The starting design is a 94-residue minibinder that lays one strand and one helix against its target, a DJ-1/PfpI domain-containing protein from Bacillota. All structures and binding effects described here are computed, and none has been measured.

Target sequence: MKQRIALLVYPEFSLQEVGNLMALFRWYYDSPTDIISTDLSPVRSEEGVLVVPDKTTSGFKVEDYDCLILPGISDIRLSLDNHKLIQFLSELKNHPDFLIGAICSGPIFYQWLAY

Starting binder: HEEEDEAPVSYTITFYTANQTIEVEVEMPNTSVAILLIAPIMAKLIMKLLDNGELSEEEIREAVEEAKTALSEESEEVKEAVSNSKIRIRKRKR

Modelled complex:
């Protein structure tokens, strides 16, 4: 299988920041993509769009992906209590060679929650 | 020019790599153009990082200029907005 790209989603994530990016990976770069969340329930974007995950953070393996994308977030409050999300982000520090790319408030979100 | 109609926006793309954190800040005249520009820049930079493990400042600026050029062909309004963009690159040891 060629390179595979993971998108992490959480309540109030910015879909518009990542929509064209995921399209470029899928159609221009021929990189399959998966949507990852802490459970398989639909996640509502900040634009009001419900997104259905492909896989949970519990089923995520860094060796299956070339990169993880962290979108921006307009309201972090629901994620502050999400212990599975916090655990997942913290455990990524054990894989320093794994590429993580973030947009806007994503860098602050990753640093804050992983610590 | 139509600059007074919209406030400038800034988007930061951050990459966490094995040895460093790379931040690329793009300032654009409006959100619509910024969202369109960010995707091709980020995708190209990710692909370069996957191929080579690192990015030079020259490679980042080249990716930005290629994306700006491609997007400028869409319309005169977009061309104007893209010409006013500003780029800031920052690297930090991880």
């Amino acid at each position: 299988m060629k390179q595979r790209i993971a998108l992490l989603v959480y309540p109030e994530f910015s879909l518009q920041e990542v929509g064209n990016l995921m399209a470029l990976f899928r159609w221009y770069y021929d990189s399959p993509t998966d949507i990852i969340s802490t459970d398989l329930s639909p996640v509502r974007s900040e634009e009001g769009v419900l997104v259905v995950p492909d896989k949970t953070t519990s089923g995520f393996k860094v060796e299956d992906y070339d990169c993880l994308i962290l979108p921006g977030i307009s309201d972090i409050r629901l994620s502050l209590d999400n212990h599975k999300l916090i655990q997942f982000l913290s455990e990524l520090k054990n894989h320093p060679d794994f590429l993580i790319g973030a947009i806007c408030s994503g860098p602050i979100f990753y640093q804050w929650l992983a610590y | 020019h139509e600059e007074e109609d919209e406030a400038p926006v800034s988007y930061t793309i951050t990459f966490y790599t094995a040895n460093q954190t790379i931040e690329v800040e793009v300032e654009m005249p409006n959100t619509s153009v910024a969202i369109l520009l960010i995707a091709p820049i980020m995708a190209k930079l990710i692909m370069k990082l996957l191929d080579n493990g690192e990015l030079s400042e020259e490679e980042i600026r080249e990716a930005v200029e290629e994306a700006k050029t491609a997007l400028s062909e869409e319309s005169e309004e977009v061309k104007e907005a893209v010409s006013n963009s500003k780029i800031r690159i920052r690297k930090r040891k991880r």

Throughout, a "position" belongs to the binder, while names such as L21 belong to the target. The binder's first strand pairs with the target through backbone hydrogen bonds, from positions 12, 14 and 16 to C104, A102 and I100, and loop position 18 adds one to P96. The helix, from position 35 to 50, covers a largely hydrophobic surface that includes L21, L24, F25, Y29, I69, L99 and I103.

Consider T to I at position 12, A to Q at position 18 and I to V at position 35. The old residues meet C104, the P96–D97 loop and Q16, respectively. Relative to the start, predicted affinity is essentially neither raised nor lowered, and the swaps are not kept. The contacts persist, with glutamine also resting against P96. Backbone hydrogen bonds probably care little about these side-chain changes.

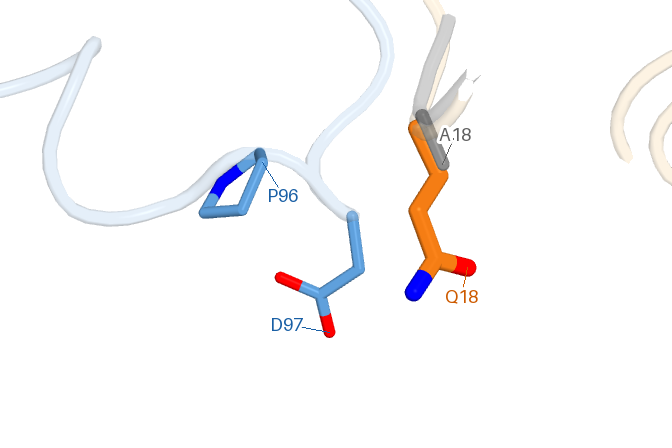
A to Q at position 18 beside P96 and D97, with the old side chain gray, the new one orange and target residues blue. Here and below, any dashes link polar atoms that lie close in one sampled model; some don't hold up in repeat predictions, and the text doesn't count them.

The next mutant has I to M at position 13, I to Y at position 35 and L to M at position 49. The originals graze A102, touch Q16 and touch L99, respectively. Its computed affinity is similar to that of the best design so far. Each replacement keeps the same partner, suggesting that the new shapes find nothing more to grip.

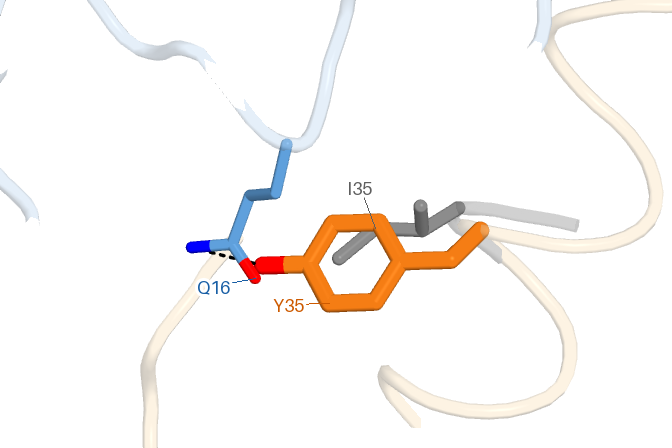
I to Y at position 35, with target Q16.

Position 11 touches E17, position 43 meets L24 and Y29, and position 46 meets F25 and C67. If the swaps Y to M at position 11, A to Y at position 43 and I to M at position 46 are made, the binder is expected to bind about equally well. Position 11 adds I103 and C104, the tyrosine adds F25 and Y28, and position 46 reaches I69, L99 and G101. Contacts lost at positions 15 and 42 may offset this wider coverage.

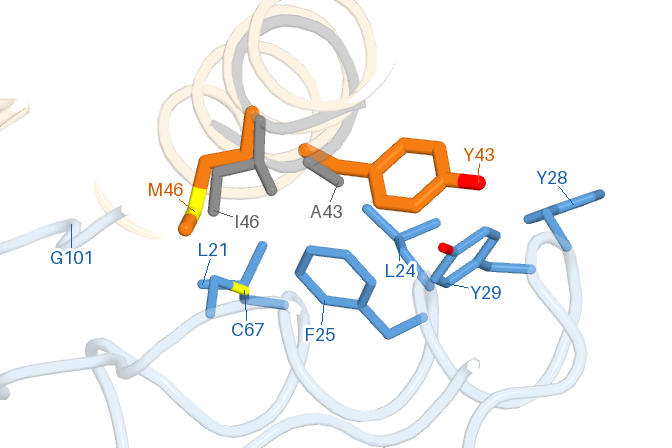
I to M at position 46 and A to Y at position 43, among target L24, F25, Y28, Y29 and C67.

Take A to G at position 18, M to N at position 42 and A to G at position 43. The alanines touch the P96–D97 loop and the L24/Y29 patch, while methionine spans L21, I69 and G101 through I103. Here the prediction is that the mutant binds worse. Asparagine retains only L21 and the glycines give up packing, so a poorly filled hydrophobic surface is the likely cause.

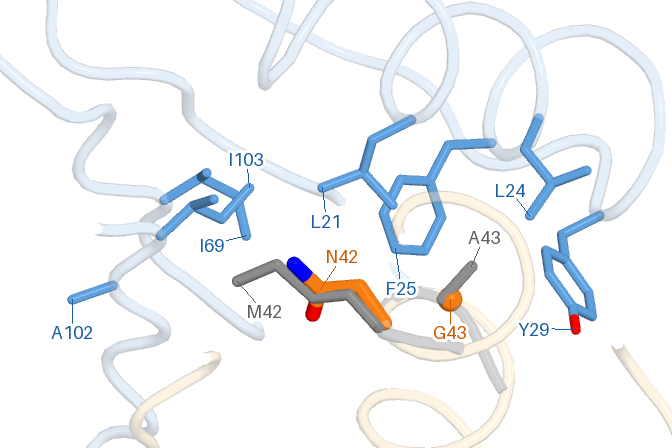
M to N at position 42 and A to G at position 43, with target L21, L24, Y29, I69 and I103.

Another mutant combines I to M at position 13, A to S at position 43 and I to R at position 46. The old residues skim A102, meet L24 and Y29, and lie against F25 and C67, respectively. The result is a large loss of predicted affinity. Arginine forms a salt bridge with D66, the binder shifts, and the strand's hydrogen bond to C104 disappears. A charge probably suits the hydrophobic site at position 46 poorly.

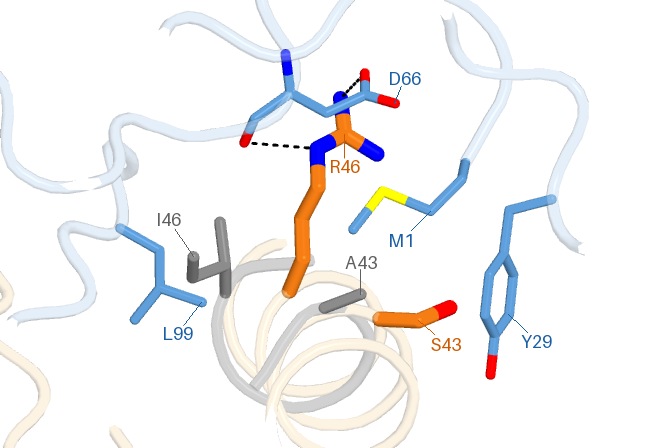
I to R at position 46 and A to S at position 43 near target Y29, D66 and L99, with the old binder laid onto the new pose.

Modeled next are A to P at position 43, I to T at position 46 and L to Y at position 50, replacing contacts with L24/Y29, F25/C67 and D66/L99. They appear to impair binding. Proline trades L24 for L21 and F25, threonine keeps its partners, and tyrosine hydrogen-bonds to D66 but leaves L99. Proline may strain the helix, and position 42 also loses I69 and A102.

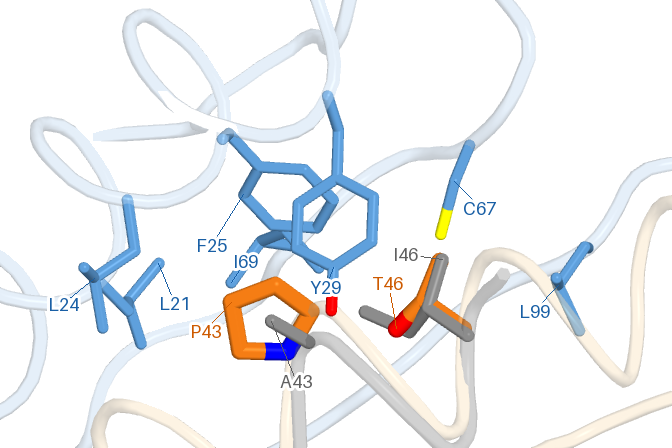
A to P at position 43 and I to T at position 46, with target L21, F25, Y29 and C67.

Consider A to L at position 39 and A to L at position 43, where the alanines face N20/L21 and L24/Y29. Predicted affinity is sharply lowered. Position 43 gains L21 and F25, but position 39 loses L21, and positions 40, 42 and 46 also shed contacts. Together the leucines may prop the helix away from the target.

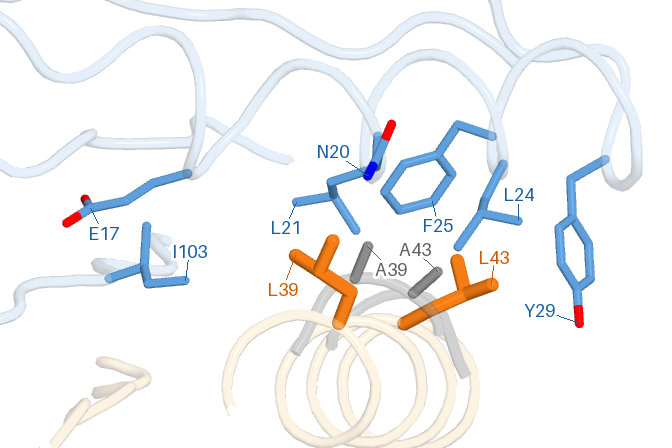
A to L at positions 39 and 43, against target N20, L21, L24, F25 and Y29.

The next mutant carries I to L at position 35 and M to Y at position 47, whose old residues touch Q16 and Y29, respectively. Its computed affinity is higher, making it the best design so far, and both swaps carry forward. Leucine adds E17, while tyrosine lies against K2, F25 and Y29 and hydrogen-bonds to S31. A ring with a polar tip plausibly suits this aromatic patch and its polar rim, though neither swap is tested alone.

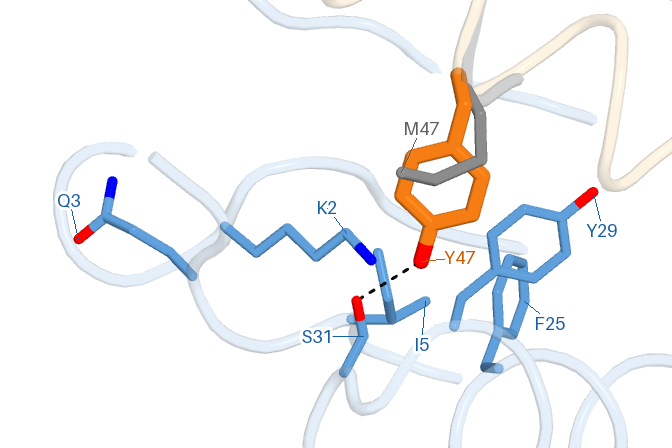
M to Y at position 47, with target K2, F25, Y29 and S31.

Position 12 bonds to the C104 backbone, position 43 faces L24 and Y29, and position 49 covers L99. If the swaps T to L at position 12, A to M at position 43 and L to N at position 49 are made, the binder is expected to bind far worse. The strand bond survives, but methionine trades L24 for F25, and asparagine leaves L99 for the D97 backbone. Positions 38 and 42 also lose contacts, suggesting a less well seated helix.

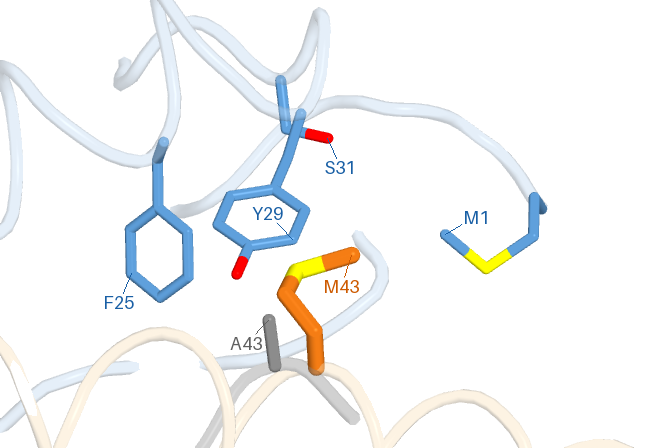
A to M at position 43 near target F25 and Y29, with the old binder laid onto the new pose.

Take Y to F at position 11, Y to H at position 16 and R to L at position 94. The tyrosines touch E17/S105 and I100/Y110, and arginine just brushes P96. The prediction here is weaker binding. Phenylalanine loses S105, histidine keeps its backbone bond to I100 but loses the packing there, and leucine has no lasting contact. These small losses may add up, but none clearly explains the result.

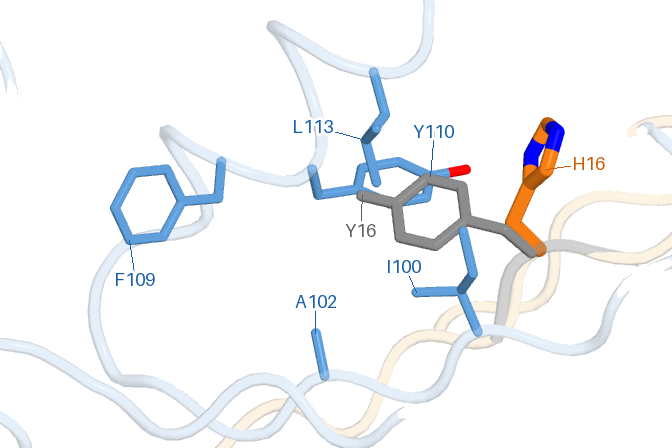
Y to H at position 16, with target I100, F109 and Y110.

Another mutant combines M to D at position 42, A to E at position 43 and Y to L at position 47. The old residues cover the hydrophobic center, including L21, I69 and Y29, and supply the S31 hydrogen bond. The outcome is a large predicted loss. Aspartate keeps only L21, glutamate lies against L21 and L24, and leucine cannot bond to S31. Stripping water from neighboring acids on a nonpolar surface is probably costly.

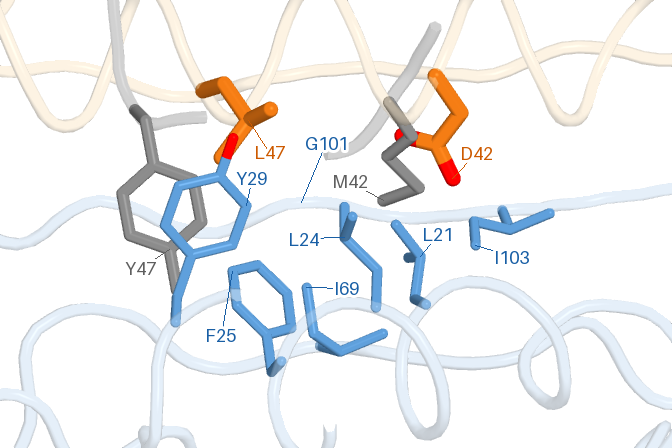
Y to L at position 47 and M to D at position 42, with target L21, F25, Y29, I69 and I103.

Modeled next are A to G at position 18, L to F at position 35 and L to F at position 50, replacing contacts with P96/D97, Q16/E17 and D66/L99. They appear to impair binding severely. Position 35 keeps its partners, but glycine loses D97 and position 50 loses L99. A looser loop and an awkward ring at position 50 may contribute, although the contacts hardly explain so large a drop.

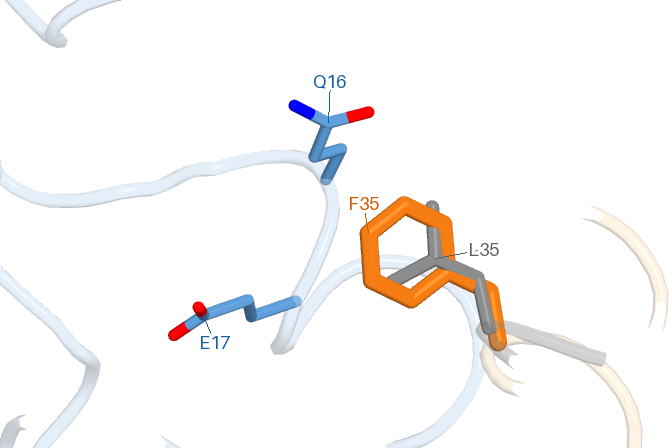
L to F at position 35, beside target Q16 and E17.

Consider E to D at position 23, I to H at position 38 and Y to H at position 47. Glutamate has no stable partner, isoleucine touches I103, and tyrosine meets K2, F25, Y29 and S31. Relative to the best design so far, predicted affinity is lowered. Position 23 stays unengaged, position 38 trades I103 for E17, and position 47 loses K2 and S31. Histidine is probably too short to stand in for tyrosine there.

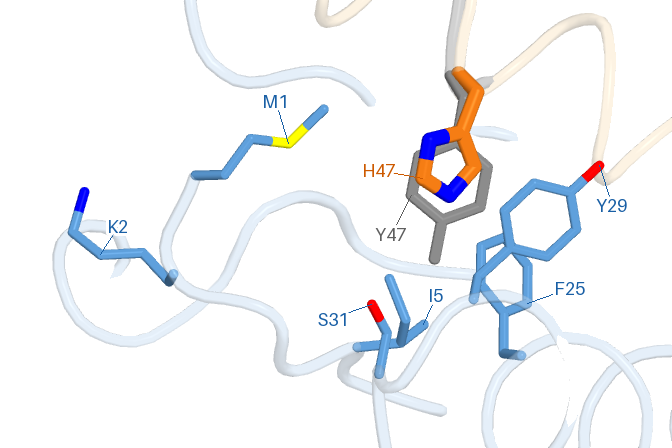
Y to H at position 47, with target K2, F25, Y29 and S31.

The next mutant has F to N at position 15, A to Y at position 43 and R to W at position 94. The originals touch L99, meet L24/Y29 and graze P96, respectively. Its computed affinity is much lower. Asparagine only skims the target strand, tyrosine trades Y29 for F25, and tryptophan finds no partner. Position 47 loses its S31 bond, so tyrosine at position 43, tolerated earlier, may crowd the tyrosine now beside it.

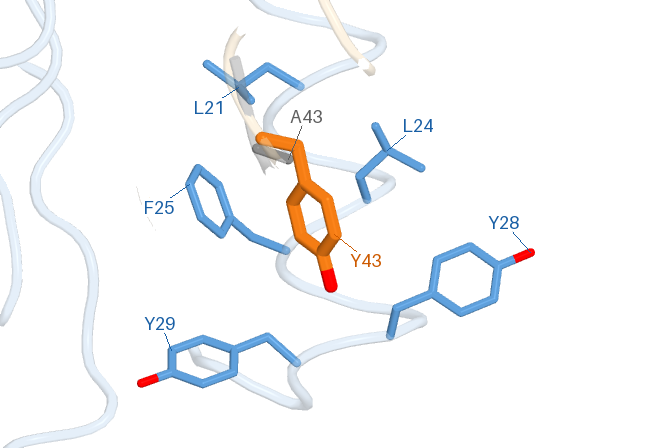
A to Y at position 43, among target L24, F25, Y28 and Y29.

Position 11 touches E17 and S105, position 42 spans L21, I69 and G101 through I103, and position 92 has no regular partner. If the swaps Y to L at position 11, M to F at position 42 and R to E at position 92 are made, the binder is expected to bind about equally well. Leucine moves to C104 and glutamate stays unengaged. Phenylalanine keeps all of methionine's partners, suggesting that either large nonpolar side chain fills this site.

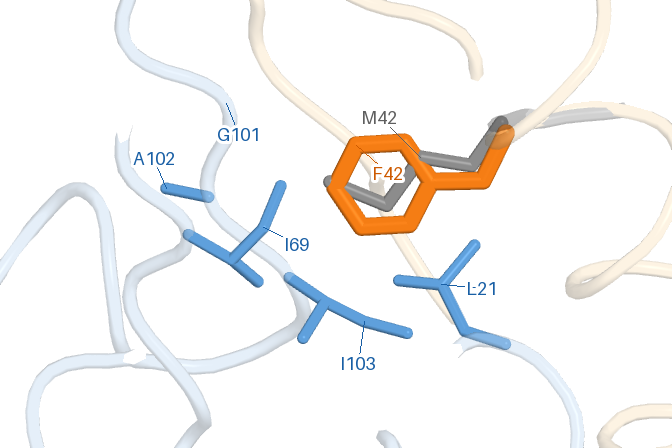
M to F at position 42, with target L21, I69, G101, A102 and I103.

Take F to L at position 15, T to M at position 31 and P to H at position 40. Phenylalanine touches L99, threonine has no lasting contact, and proline meets L24. The prediction here is better binding, and all three swaps carry forward into the best design so far. Leucine lightly touches I100 and G101, methionine grazes Q16, and histidine keeps L24. Nearby, position 13 gains I103 and position 46 gains L99. Removing a helical proline or a bulky ring may let the interface settle, but the direct contacts explain little.

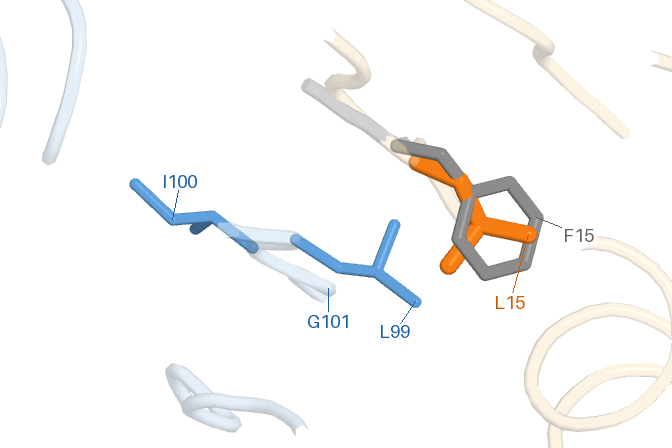
F to L at position 15, beside target L99, I100 and G101.

Another mutant combines A to M at position 39 and L to H at position 50, where the old residues touch N20/L21 and D66/L99. The result is a large loss of predicted affinity. Methionine adds E17, and histidine bonds to D66 and meets M1 while leaving L99. Positions 38 and 43 lose I103 and L24, respectively, suggesting that the added bulk disturbs the helix's fit.

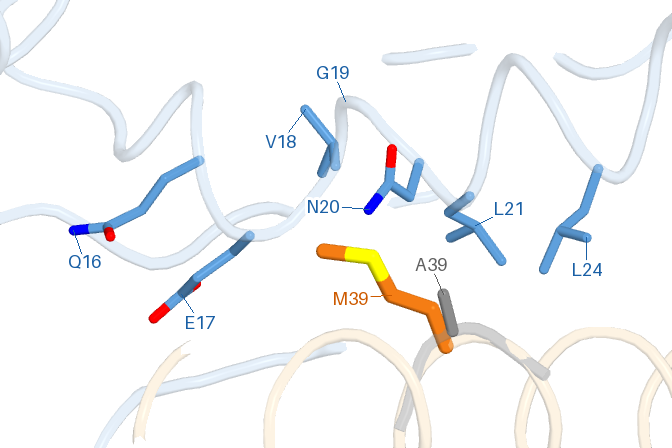
A to M at position 39, with target E17, N20, L21 and L24.

Modeled next are A to E at position 39 and M to F at position 42. Alanine touches N20 and L21, and methionine now touches L21, G101 and A102. The swaps appear to leave binding largely unaffected. Glutamate hydrogen-bonds to N20 and the L21 backbone, and phenylalanine adds I69 and I103. The cost of burying a charge, and position 38 losing I103, may cancel these gains.

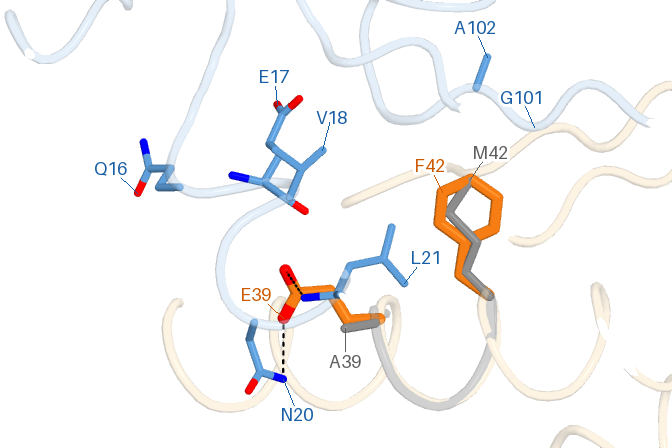
M to F at position 42 and A to E at position 39, with target N20, L21, G101 and A102.

Consider Y to R at position 16, A to N at position 39 and L to I at position 50, whose old residues meet I100/Y110, N20/L21 and D66/L99. Predicted affinity is not appreciably raised or lowered. Arginine keeps only the I100 backbone bond, asparagine bonds to the E17 backbone, and isoleucine keeps only D66. A new backbone bond from position 10 to G106 may help compensate for the lost packing.

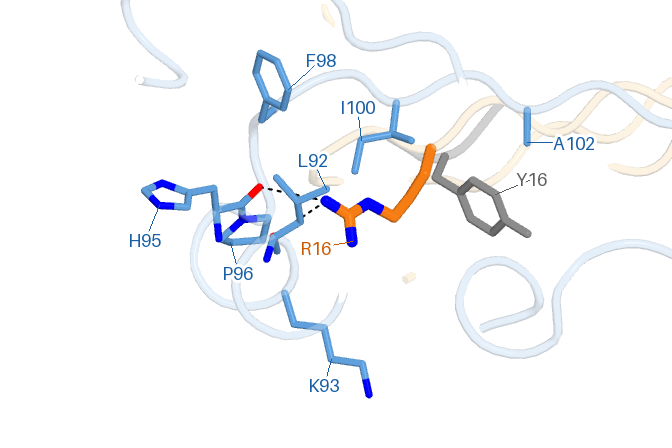
Y to R at position 16, near target P96, F98, I100 and A102.

The overall best design carries F to L at position 15, T to M at position 31, I to L at position 35, P to H at position 40 and M to Y at position 47. It is predicted to bind better than the start, with a confidently modeled interface.

Final binder: HEEEDEAPVSYTITLYTANQTIEVEVEMPNMSVALLLIAHIMAKLIYKLLDNGELSEEEIREAVEEAKTALSEESEEVKEAVSNSKIRIRKRKR

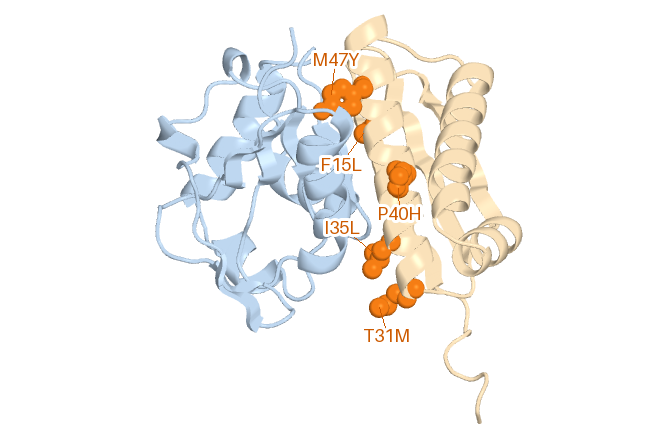
The final complex, with the target pale blue, the binder pale orange and side chains that differ from the start as orange spheres.

The predictions favor a binder that keeps its backbone pairing at positions 12, 14, 16 and 18 and seats its helix closely on the target's hydrophobic face. That means methionine or phenylalanine at position 42, isoleucine or methionine at position 46, and nonpolar, nonaromatic side chains at positions 38, 49 and 50. Tyrosine at position 47, reaching F25, Y29 and S31, is favored together with leucine at position 35. Alanine is the safest choice at positions 39 and 43, although position 39 also tolerates hydrogen-bonding glutamate or asparagine.

Because swaps come in groups, each single-position preference is an inference. With that caution, the predictions argue against polar or charged residues at positions 42 and 46, large nonpolar ones at position 39, rings at position 50, asparagine at positions 15 and 49, and glycine at position 18. A new hydrogen bond or salt bridge is unlikely to repay disturbed packing along the helix.